# Reading a Binder Interface, One Replacement at a Time

Target, a PIN domain-containing protein: MYIANIVDTVMFRSLGKQPNTHLQSLKRAVKAAETELWVPATIYRELADYGEGSPVNPYLDHAIGEGWVRVATPLPGDRSDDFDAVDDPVAKARHLTDASLNQQSKYPETNNWRDVSLVALTVRLFERNARIRVITHTADEGLAKACARIPPEFGYHEIRSRYYNPPQTAKHDFPTADSLTWDGP
Starting binder, a 65-residue minibinder: MISYFELDEKERKFHDKKRKEFVKALKKLQKKPGLTKEEYVDAFDAIYFKYEEEVEEFVEKDRKQ

Here is the predicted structure of the unmutated complex.
Amino acid sequence: MYIANIVDTVMFRSLGKQPNTHLQSLKRAVKAAETELWVPATIYRELADYGEGSPVNPYLDHAIGEGWVRVATPLPGDRSDDFDAVDDPVAKARHLTDASLNQQSKYPETNNWRDVSLVALTVRLFERNARIRVITHTADEGLAKACARIPPEFGYHEIRSRYYNPPQTAKHDFPTADSLTWDGP
Amino acid sequence: MISYFELDEKERKFHDKKRKEFVKALKKLQKKPGLTKEEYVDAFDAIYFKYEEEVEEFVEKDRKQ
């Protein structure tokens, strides 16, 4: 059974700043788990650190070229003001996620449109292939909860949400082959 | 959005060929001077999703025979 691993920006920002050994370890874990890392289009746009005086992020584009990282097509609402159809499960997932993140925030008007893409992509993948499993990976606890709670509202129960605590004084947690695989209950 | 691991051998062969074409186009894009971030990302999207569309069309035709 195919497992899709969806990742947020924190995973790739750490890789972009670290020695190539961390990137190679992630690649080995992805290959060993026989999976692919999926990056929502909004996450790719954020990670593409192309600008004046700054290098393009060669590690992410290299991983995409090697085929173990994929970029999802844009979702409805990936451009912050494009909420169209109430009956579209992906658009509903974005709305529910935004509401959930705002309810948990001390500053509820915080812009969540990038963060909602993880849950929206999860629902999109289930809509297109009912025989998959999805694992989401984030360092945002509220988003991790949303990833676990919202897809089941659409009947999609083959979902696991992994939370990575990024304490400033400790080693960054990193996906391993175990964290990218499905250990059935 | 069909996974590489769901492809048969013929489909993987076609996919690998198109991925290599994508990599060549990406290397050309990365050498262009003076692009804004949005211009770079838009160009990346164009070449990346063309490659994915070509693979999806091939797989659809292959499985319909």

PIN domains are best known as RNA-cutting folds. The site here combines target helices (including Y44, R45, D61, I64, G65 and E66), strands (E36, W38, R70, V71) and loops (Y2, V56, P74). The binder meets it with an N-terminal loop, residues 1 to 6, and two helices. In the starting design, the loop lies along Y2, E36 and W38. Helix 1 brings R19 and F22 to G65 and I64, and helix 2 brings Y40, F44, Y48 and F49 to a largely nonpolar stretch, with acidic residues near R45 and R70.

Structures and effects alike come from a structure prediction model; nothing here has been tested at the bench. Each candidate is compared with the running best, which changes only when a candidate is predicted to beat it.

## 1. S3T + K37P

Q: In the binder's loop, S3 touches the target's Y2 and hydrogen-bonds to E36. K37, in helix 2, only grazes R45 and A48. Is S3T + K37P likely to make the binder stickier toward the target?

A: No, it is predicted to be far less sticky, and the running best stays. The model finds no dependable placement for this candidate, so there are no new contacts to read. Threonine keeps serine's hydroxyl and K37 did little, so the old contacts don't explain so large a drop.

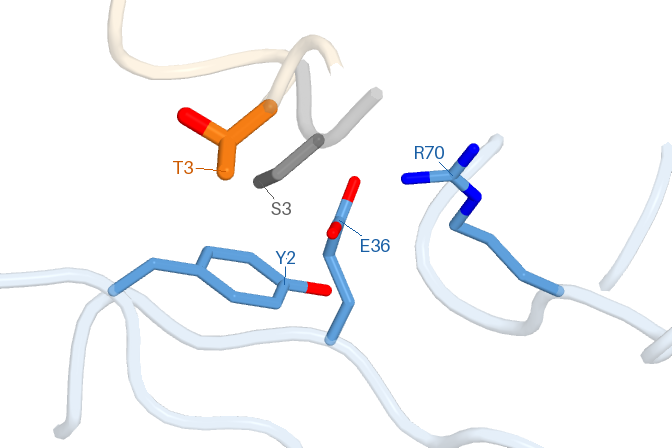
Close-up of S3T near the target's Y2, E36 and R70, with the old side chain gray, the new one orange and the target's residues blue. Only one of the repeated predictions is pictured each time, with dashes for its possible hydrogen bonds; the description keeps to bonds found in a majority of the models.

## 2. I2K + L26M + F44W

Q: The binder's I2 hydrogen-bonds to the target's R70 through its backbone, L26 touches D61, and F44 sits against Y44, I64 and V71. hey, I2K + L26M + F44W: good idea or bad idea for binding?

A: Bad idea; predicted binding drops a long way, and the running best is kept. The binder's position is no longer reliable. One possible contributor is I2K, which brings a positive charge toward the already positive R70, but the three replacements can't be separated.

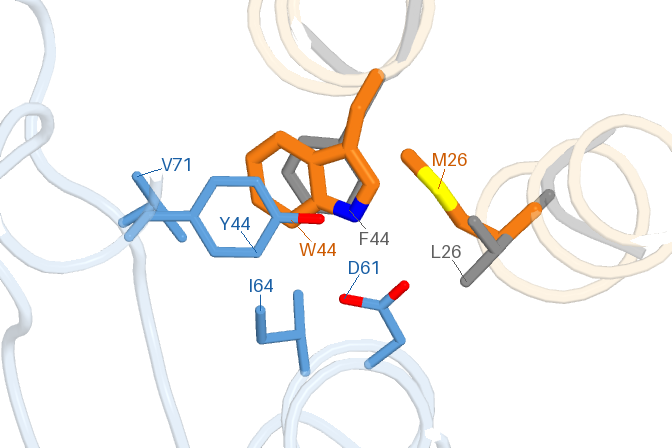
Close-up of F44W and L26M, laid onto the earlier design's pose, with the target's Y44, D61, I64 and V71.

## 3. R19N + L35E + E52N

Q: The binder's R19 side chain hydrogen-bonds to the backbone of the target's G65 and also touches E66. L35 has no steady contact, and E52 forms a salt bridge with R70. Would the R19N + L35E + E52N variant bind the target weaker than the running best, or stronger?

A: Much weaker, by prediction, so the running best stands. No trustworthy pose emerges. Asparagine is shorter than arginine and may not reach G65, though the share of each replacement is unknown.

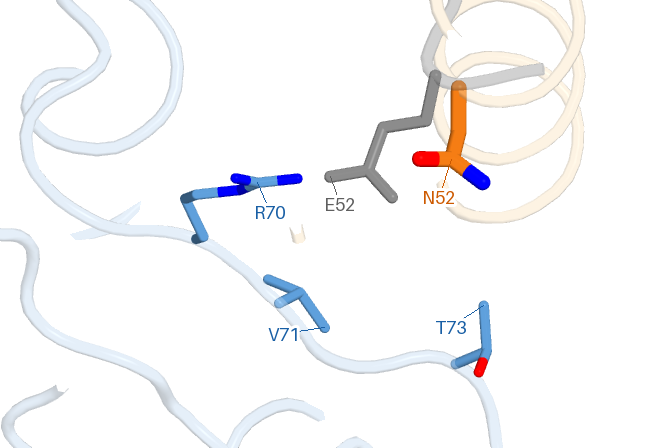
Close-up of E52N, laid onto the earlier design's pose, with the target's R70, V71 and T73.

## 4. L26R + Q30N

Q: Both residues are in helix 1 of the binder. L26 touches the target's D61, and Q30 just reaches the same residue. Would one anticipate the L26R + Q30N variant to bind the target less well than the running best?

A: Yes, far weaker binding is predicted, and the running best carries on. The modelled complex is too uncertain to show new contacts. A positive arginine near a negative aspartate should, if anything, attract, so the contacts leave this result unexplained.

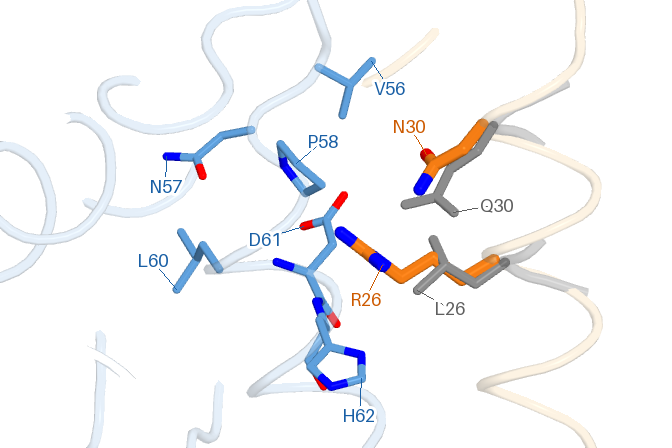
Close-up of L26R and Q30N, laid onto the earlier design's pose, with the target's V56, N57, P58, L60, D61 and H62.

## 5. Y4P + F22L

Q: The binder's Y4 uses its backbone to hydrogen-bond with the target's E36, while F22 rests on I64. Tell me if Y4P + F22L compromises binding.

A: Yes, predicted binding is badly compromised, and the running best is unchanged. The model can't place the binder with confidence. Leucine is still nonpolar but lacks phenylalanine's aromatic ring, which may leave I64 less well covered; Y4P could matter just as much.

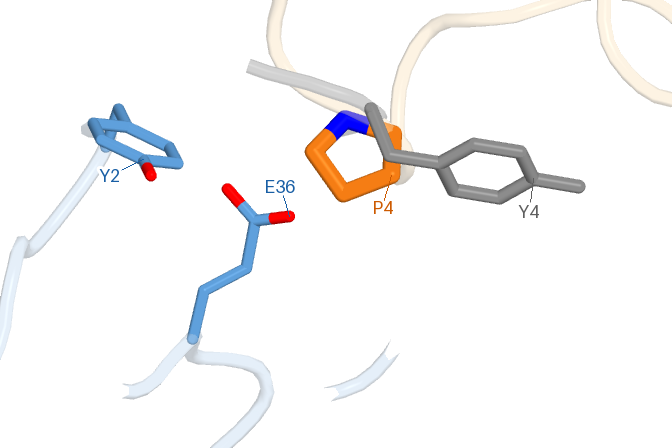
Close-up of Y4P beside the target's Y2 and E36.

## 6. R19Q

Q: This candidate changes R19 alone. Its side chain hydrogen-bonds to the backbone of the target's G65 and lies against G65 and E66. Is R19Q likely to make the binder stickier toward the target?

A: No, it is predicted to be far less sticky, so the running best remains. Again the pose is unreliable, but here a single replacement is responsible. Glutamine can still hydrogen-bond, yet it is shorter and uncharged, which probably suits a spot beside the acidic E66 less well.

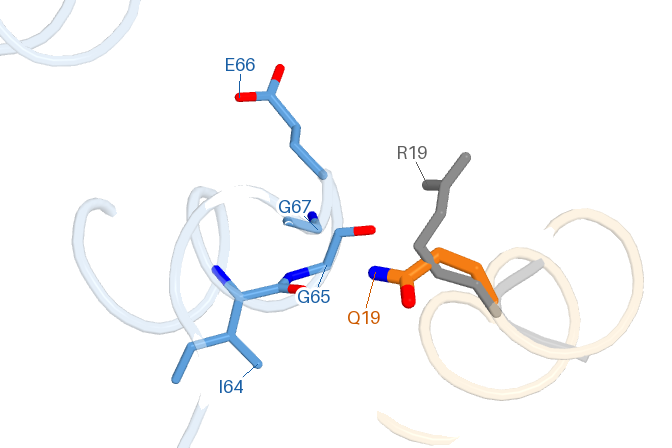
Close-up of R19Q, laid onto the earlier design's pose, with the target's I64, G65, E66 and G67.

## 7. D45W

Q: On helix 2, the binder's D45 forms a salt bridge with the target's R45. hey, D45W: good idea or bad idea for binding?

A: Good idea; predicted affinity rises, and D45W joins the running best. W45 now rests on the target's A41 and P74, and the binder's F44 gains a contact with D61. The large nonpolar surface of tryptophan seems to be worth more here than the lost salt bridge.

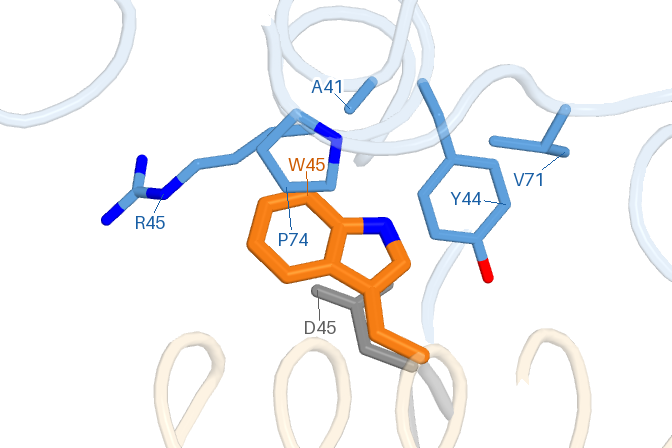
Close-up of D45W with the target's A41, Y44, R45, V71 and P74.

## 8. A46E + E52R

Q: The binder's A46 has no steady contact, and E52 pairs with the target's R70 in a salt bridge. Would the A46E + E52R variant bind the target weaker than the running best, or stronger?

A: Stronger, by prediction, and both replacements are carried forward. E46 still touches nothing steadily. R52 lies against R70 despite the matching charge, M1 gains L125, and F5 loses E36. Like charges normally repel, so the contacts don't explain the gain, and neither replacement can be credited alone.

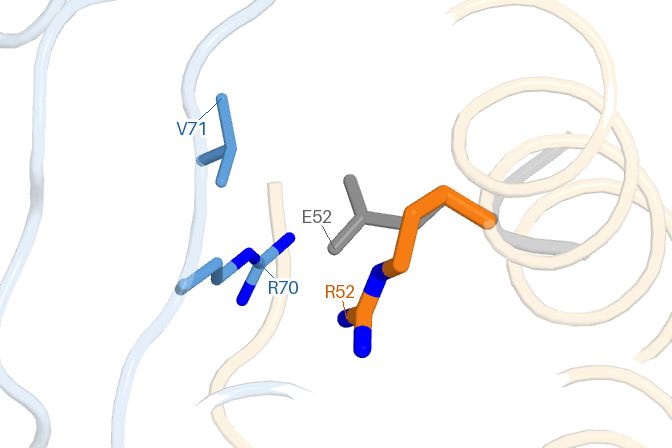
Close-up of E52R with the target's R70 and V71.

## 9. D62L

Q: D62 lies near the end of the binder's helix 2, with no steady contact to the target. Would one anticipate the D62L variant to bind the target less well than the running best?

A: No, comparable binding is predicted, and the running best is retained. L62 makes no steady contact either, though M1 loses its touch on the target's L125. A residue this remote from the interface probably has little direct influence.

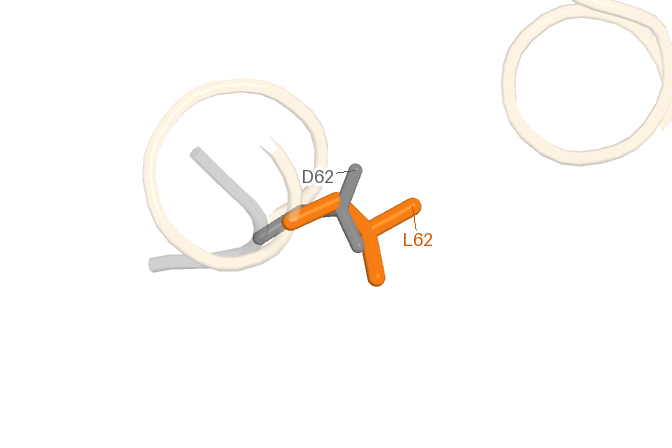
Close-up of D62L, where no target residue is close enough to be drawn.

## 10. R19H + W45D + Y48K

Q: R19 still hydrogen-bonds to the backbone of the target's G65. W45 covers A41, R45, P74 and R79. Y48 lies on I64 and V71, and its side chain hydrogen-bonds to V71's backbone. Tell me if R19H + W45D + Y48K compromises binding.

A: Yes, predicted binding is severely compromised, and the running best holds. The binder can't be placed reliably. Y48K swaps an aromatic ring for a charged chain beside nonpolar I64 and V71, a likely contributor, but the three changes are not isolated.

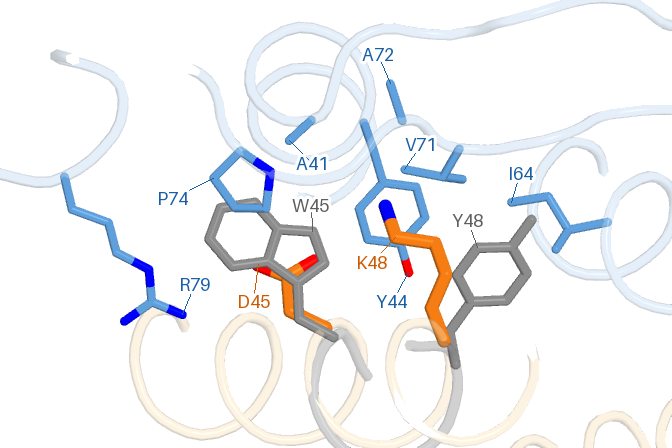
Close-up of Y48K and W45D, laid onto the earlier design's pose, with the target's A41, Y44, I64, V71, A72, P74 and R79.

## 11. R12K + L26Y + W45L

Q: The binder's R12 has no steady contact, L26 skims the target's D61, and W45 covers A41, R45, P74 and R79. Is R12K + L26Y + W45L likely to make the binder stickier toward the target?

A: Yes, stickier by prediction, and all three replacements enter the running best. Y26 touches D61 and its side chain hydrogen-bonds to D61's backbone, something leucine cannot do. That may help, though the gain belongs to the set. K12 stays without contact, and L45 now touches Y44 and R45. Around the target's R45, the binder's D42 gains a salt bridge while K37 and E38 lose their polar contacts.

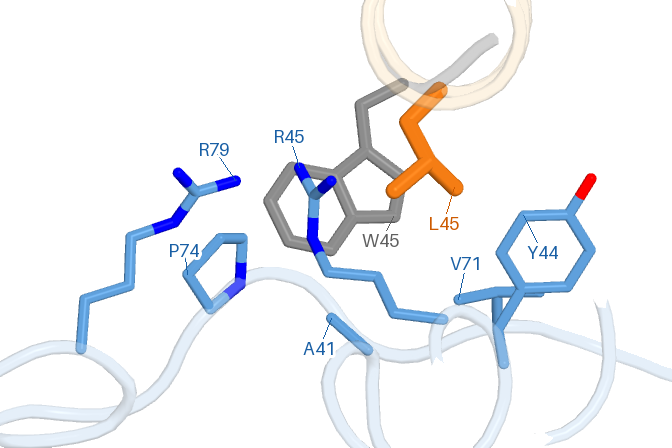
Close-up of W45L with the target's A41, Y44, R45, V71, P74 and R79.

## 12. F22V

Q: The binder's F22 sits against the target's I64 and G65. hey, F22V: good idea or bad idea for binding?

A: Bad idea; predicted binding falls sharply, and the running best is untouched. V22 has no steady contact, and Y26 loses both its hydrogen bond and its touch on D61, while R19 gains E66. Valine is probably too small to fill the space phenylalanine occupied.

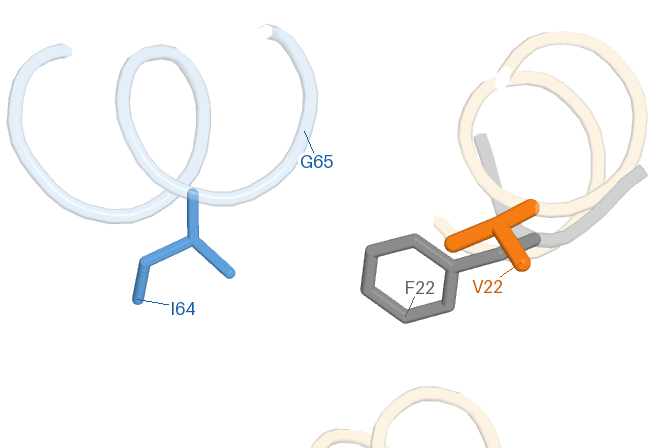
Close-up of F22V with the target's I64 and G65.

## 13. Y4Q + E6S + Q30D

Q: The binder's Y4 hydrogen-bonds to the target's E36 through its backbone, E6 touches Y2, and Q30 touches V56. Would the Y4Q + E6S + Q30D variant bind the target weaker than the running best, or stronger?

A: Much weaker, by prediction, so the running best stays. No dependable pose remains. Q30D puts a negative charge beside nonpolar V56, which may hurt, but the replacements can't be told apart.

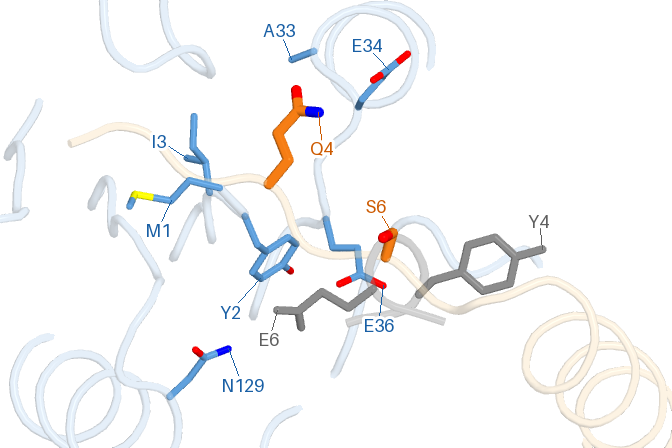
Close-up of Y4Q and E6S, laid onto the earlier design's pose, with the target's M1, Y2, I3, A33, E34, E36 and N129.

## 14. E6M

Q: The binder's E6 rests against the target's Y2. Would one anticipate the E6M variant to bind the target less well than the running best?

A: No, comparable binding is predicted, and the running best is kept. M6 touches Y2 just as E6 did. The charge at this position therefore seems to matter little.

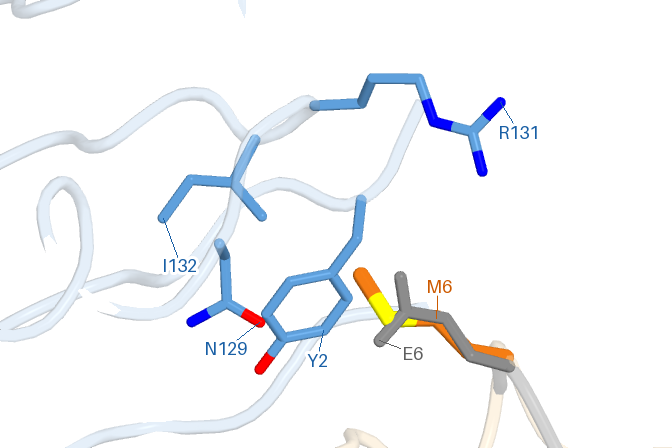
Close-up of E6M with the target's Y2, N129, R131 and I132.

## 15. E6K + F22W + V41L

Q: The binder's E6 touches the target's Y2, F22 covers I64 and G65, and V41 lies on Y44 and R45. Tell me if E6K + F22W + V41L compromises binding.

A: Yes, predicted binding is heavily compromised, and the running best is unchanged. W22 keeps both of F22's contacts, K6 moves to E34, and L41 touches R45 and A48. The loop rearranges: I2 loses its backbone hydrogen bond to R70, M1 trades L125 for Y2, S3 trades Y2 for T35, and F5 adds K31. That disturbance may underlie the drop, but its source is unclear.

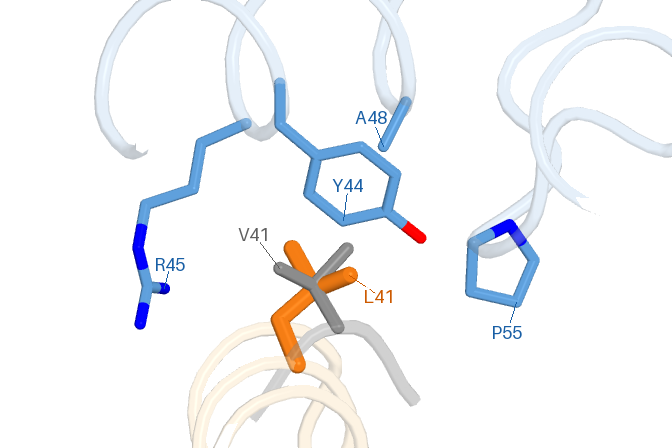
Close-up of V41L with the target's Y44, R45, A48 and P55.

## 16. M1E + Q30H

Q: The binder's M1 touches the target's W38 and L125, and Q30 touches V56. Is M1E + Q30H likely to make the binder stickier toward the target?

A: No, stickiness is predicted to be about unchanged, so the running best stays. E1 keeps W38 and forms salt bridges with R124 and R128, while H30 touches P58 and hydrogen-bonds to D61. The new polar contacts probably just offset the lost nonpolar ones.

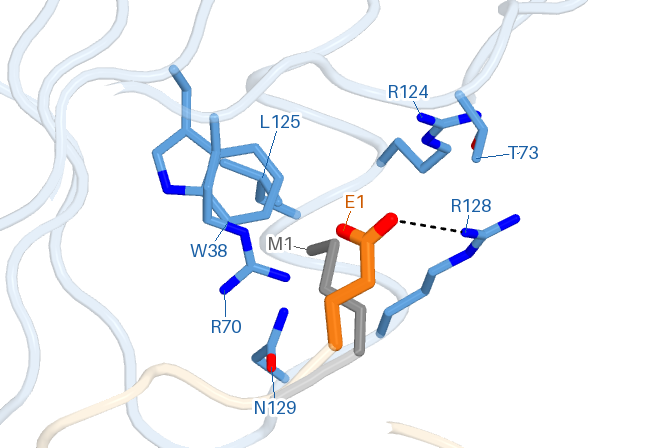
Close-up of M1E with the target's W38, R70, T73, R124, L125, R128 and N129.

## The overall best

The best design is the one reached at candidate 11. It differs from the start by R12K, L26Y, D45L, A46E and E52R, and its predicted binding is far stronger.

Final binder: MISYFELDEKEKKFHDKKRKEFVKAYKKLQKKPGLTKEEYVDAFLEIYFKYREEVEEFVEKDRKQ

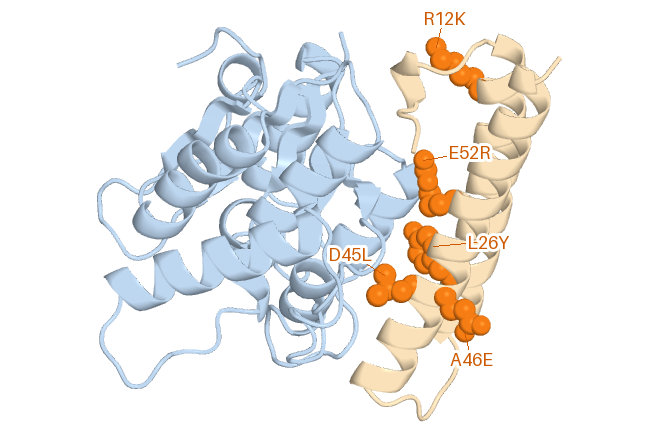
The whole final complex, with the target pale blue, the binder pale orange and the side chains that differ from the start shown as orange spheres.

## What this target wants from a binder

The predictions favor a long, positively charged side chain at position 19, beside G65 and E66: glutamine fails there alone, and asparagine and histidine fail in groups. They also favor phenylalanine at 22, against I64 and G65. Valine fails alone and leucine in a pair; tryptophan keeps the contacts but sits in a failed group, so its own effect is open.

Position 45 appears to suit a nonpolar side chain. Tryptophan helps on its own, and leucine is accepted as part of a set. At 26, tyrosine looks promising beside D61, again within a set. At 52, arginine arrives in a successful pair, so a salt bridge to R70 is evidently not essential.

Keeping Y4, F44 and Y48 is the cautious choice, since every replacement tried there fails, though always in company. The loop's backbone hydrogen bonds to E36 and R70 also look worth protecting. Positions 6 and 62 have room to vary: E6M and D62L change little. M1E and Q30H are tolerated together, but aspartate or asparagine at 30 appears only in failed groups.

Above all, avoid shrinking F22 or shortening R19, the two losses traced to single replacements.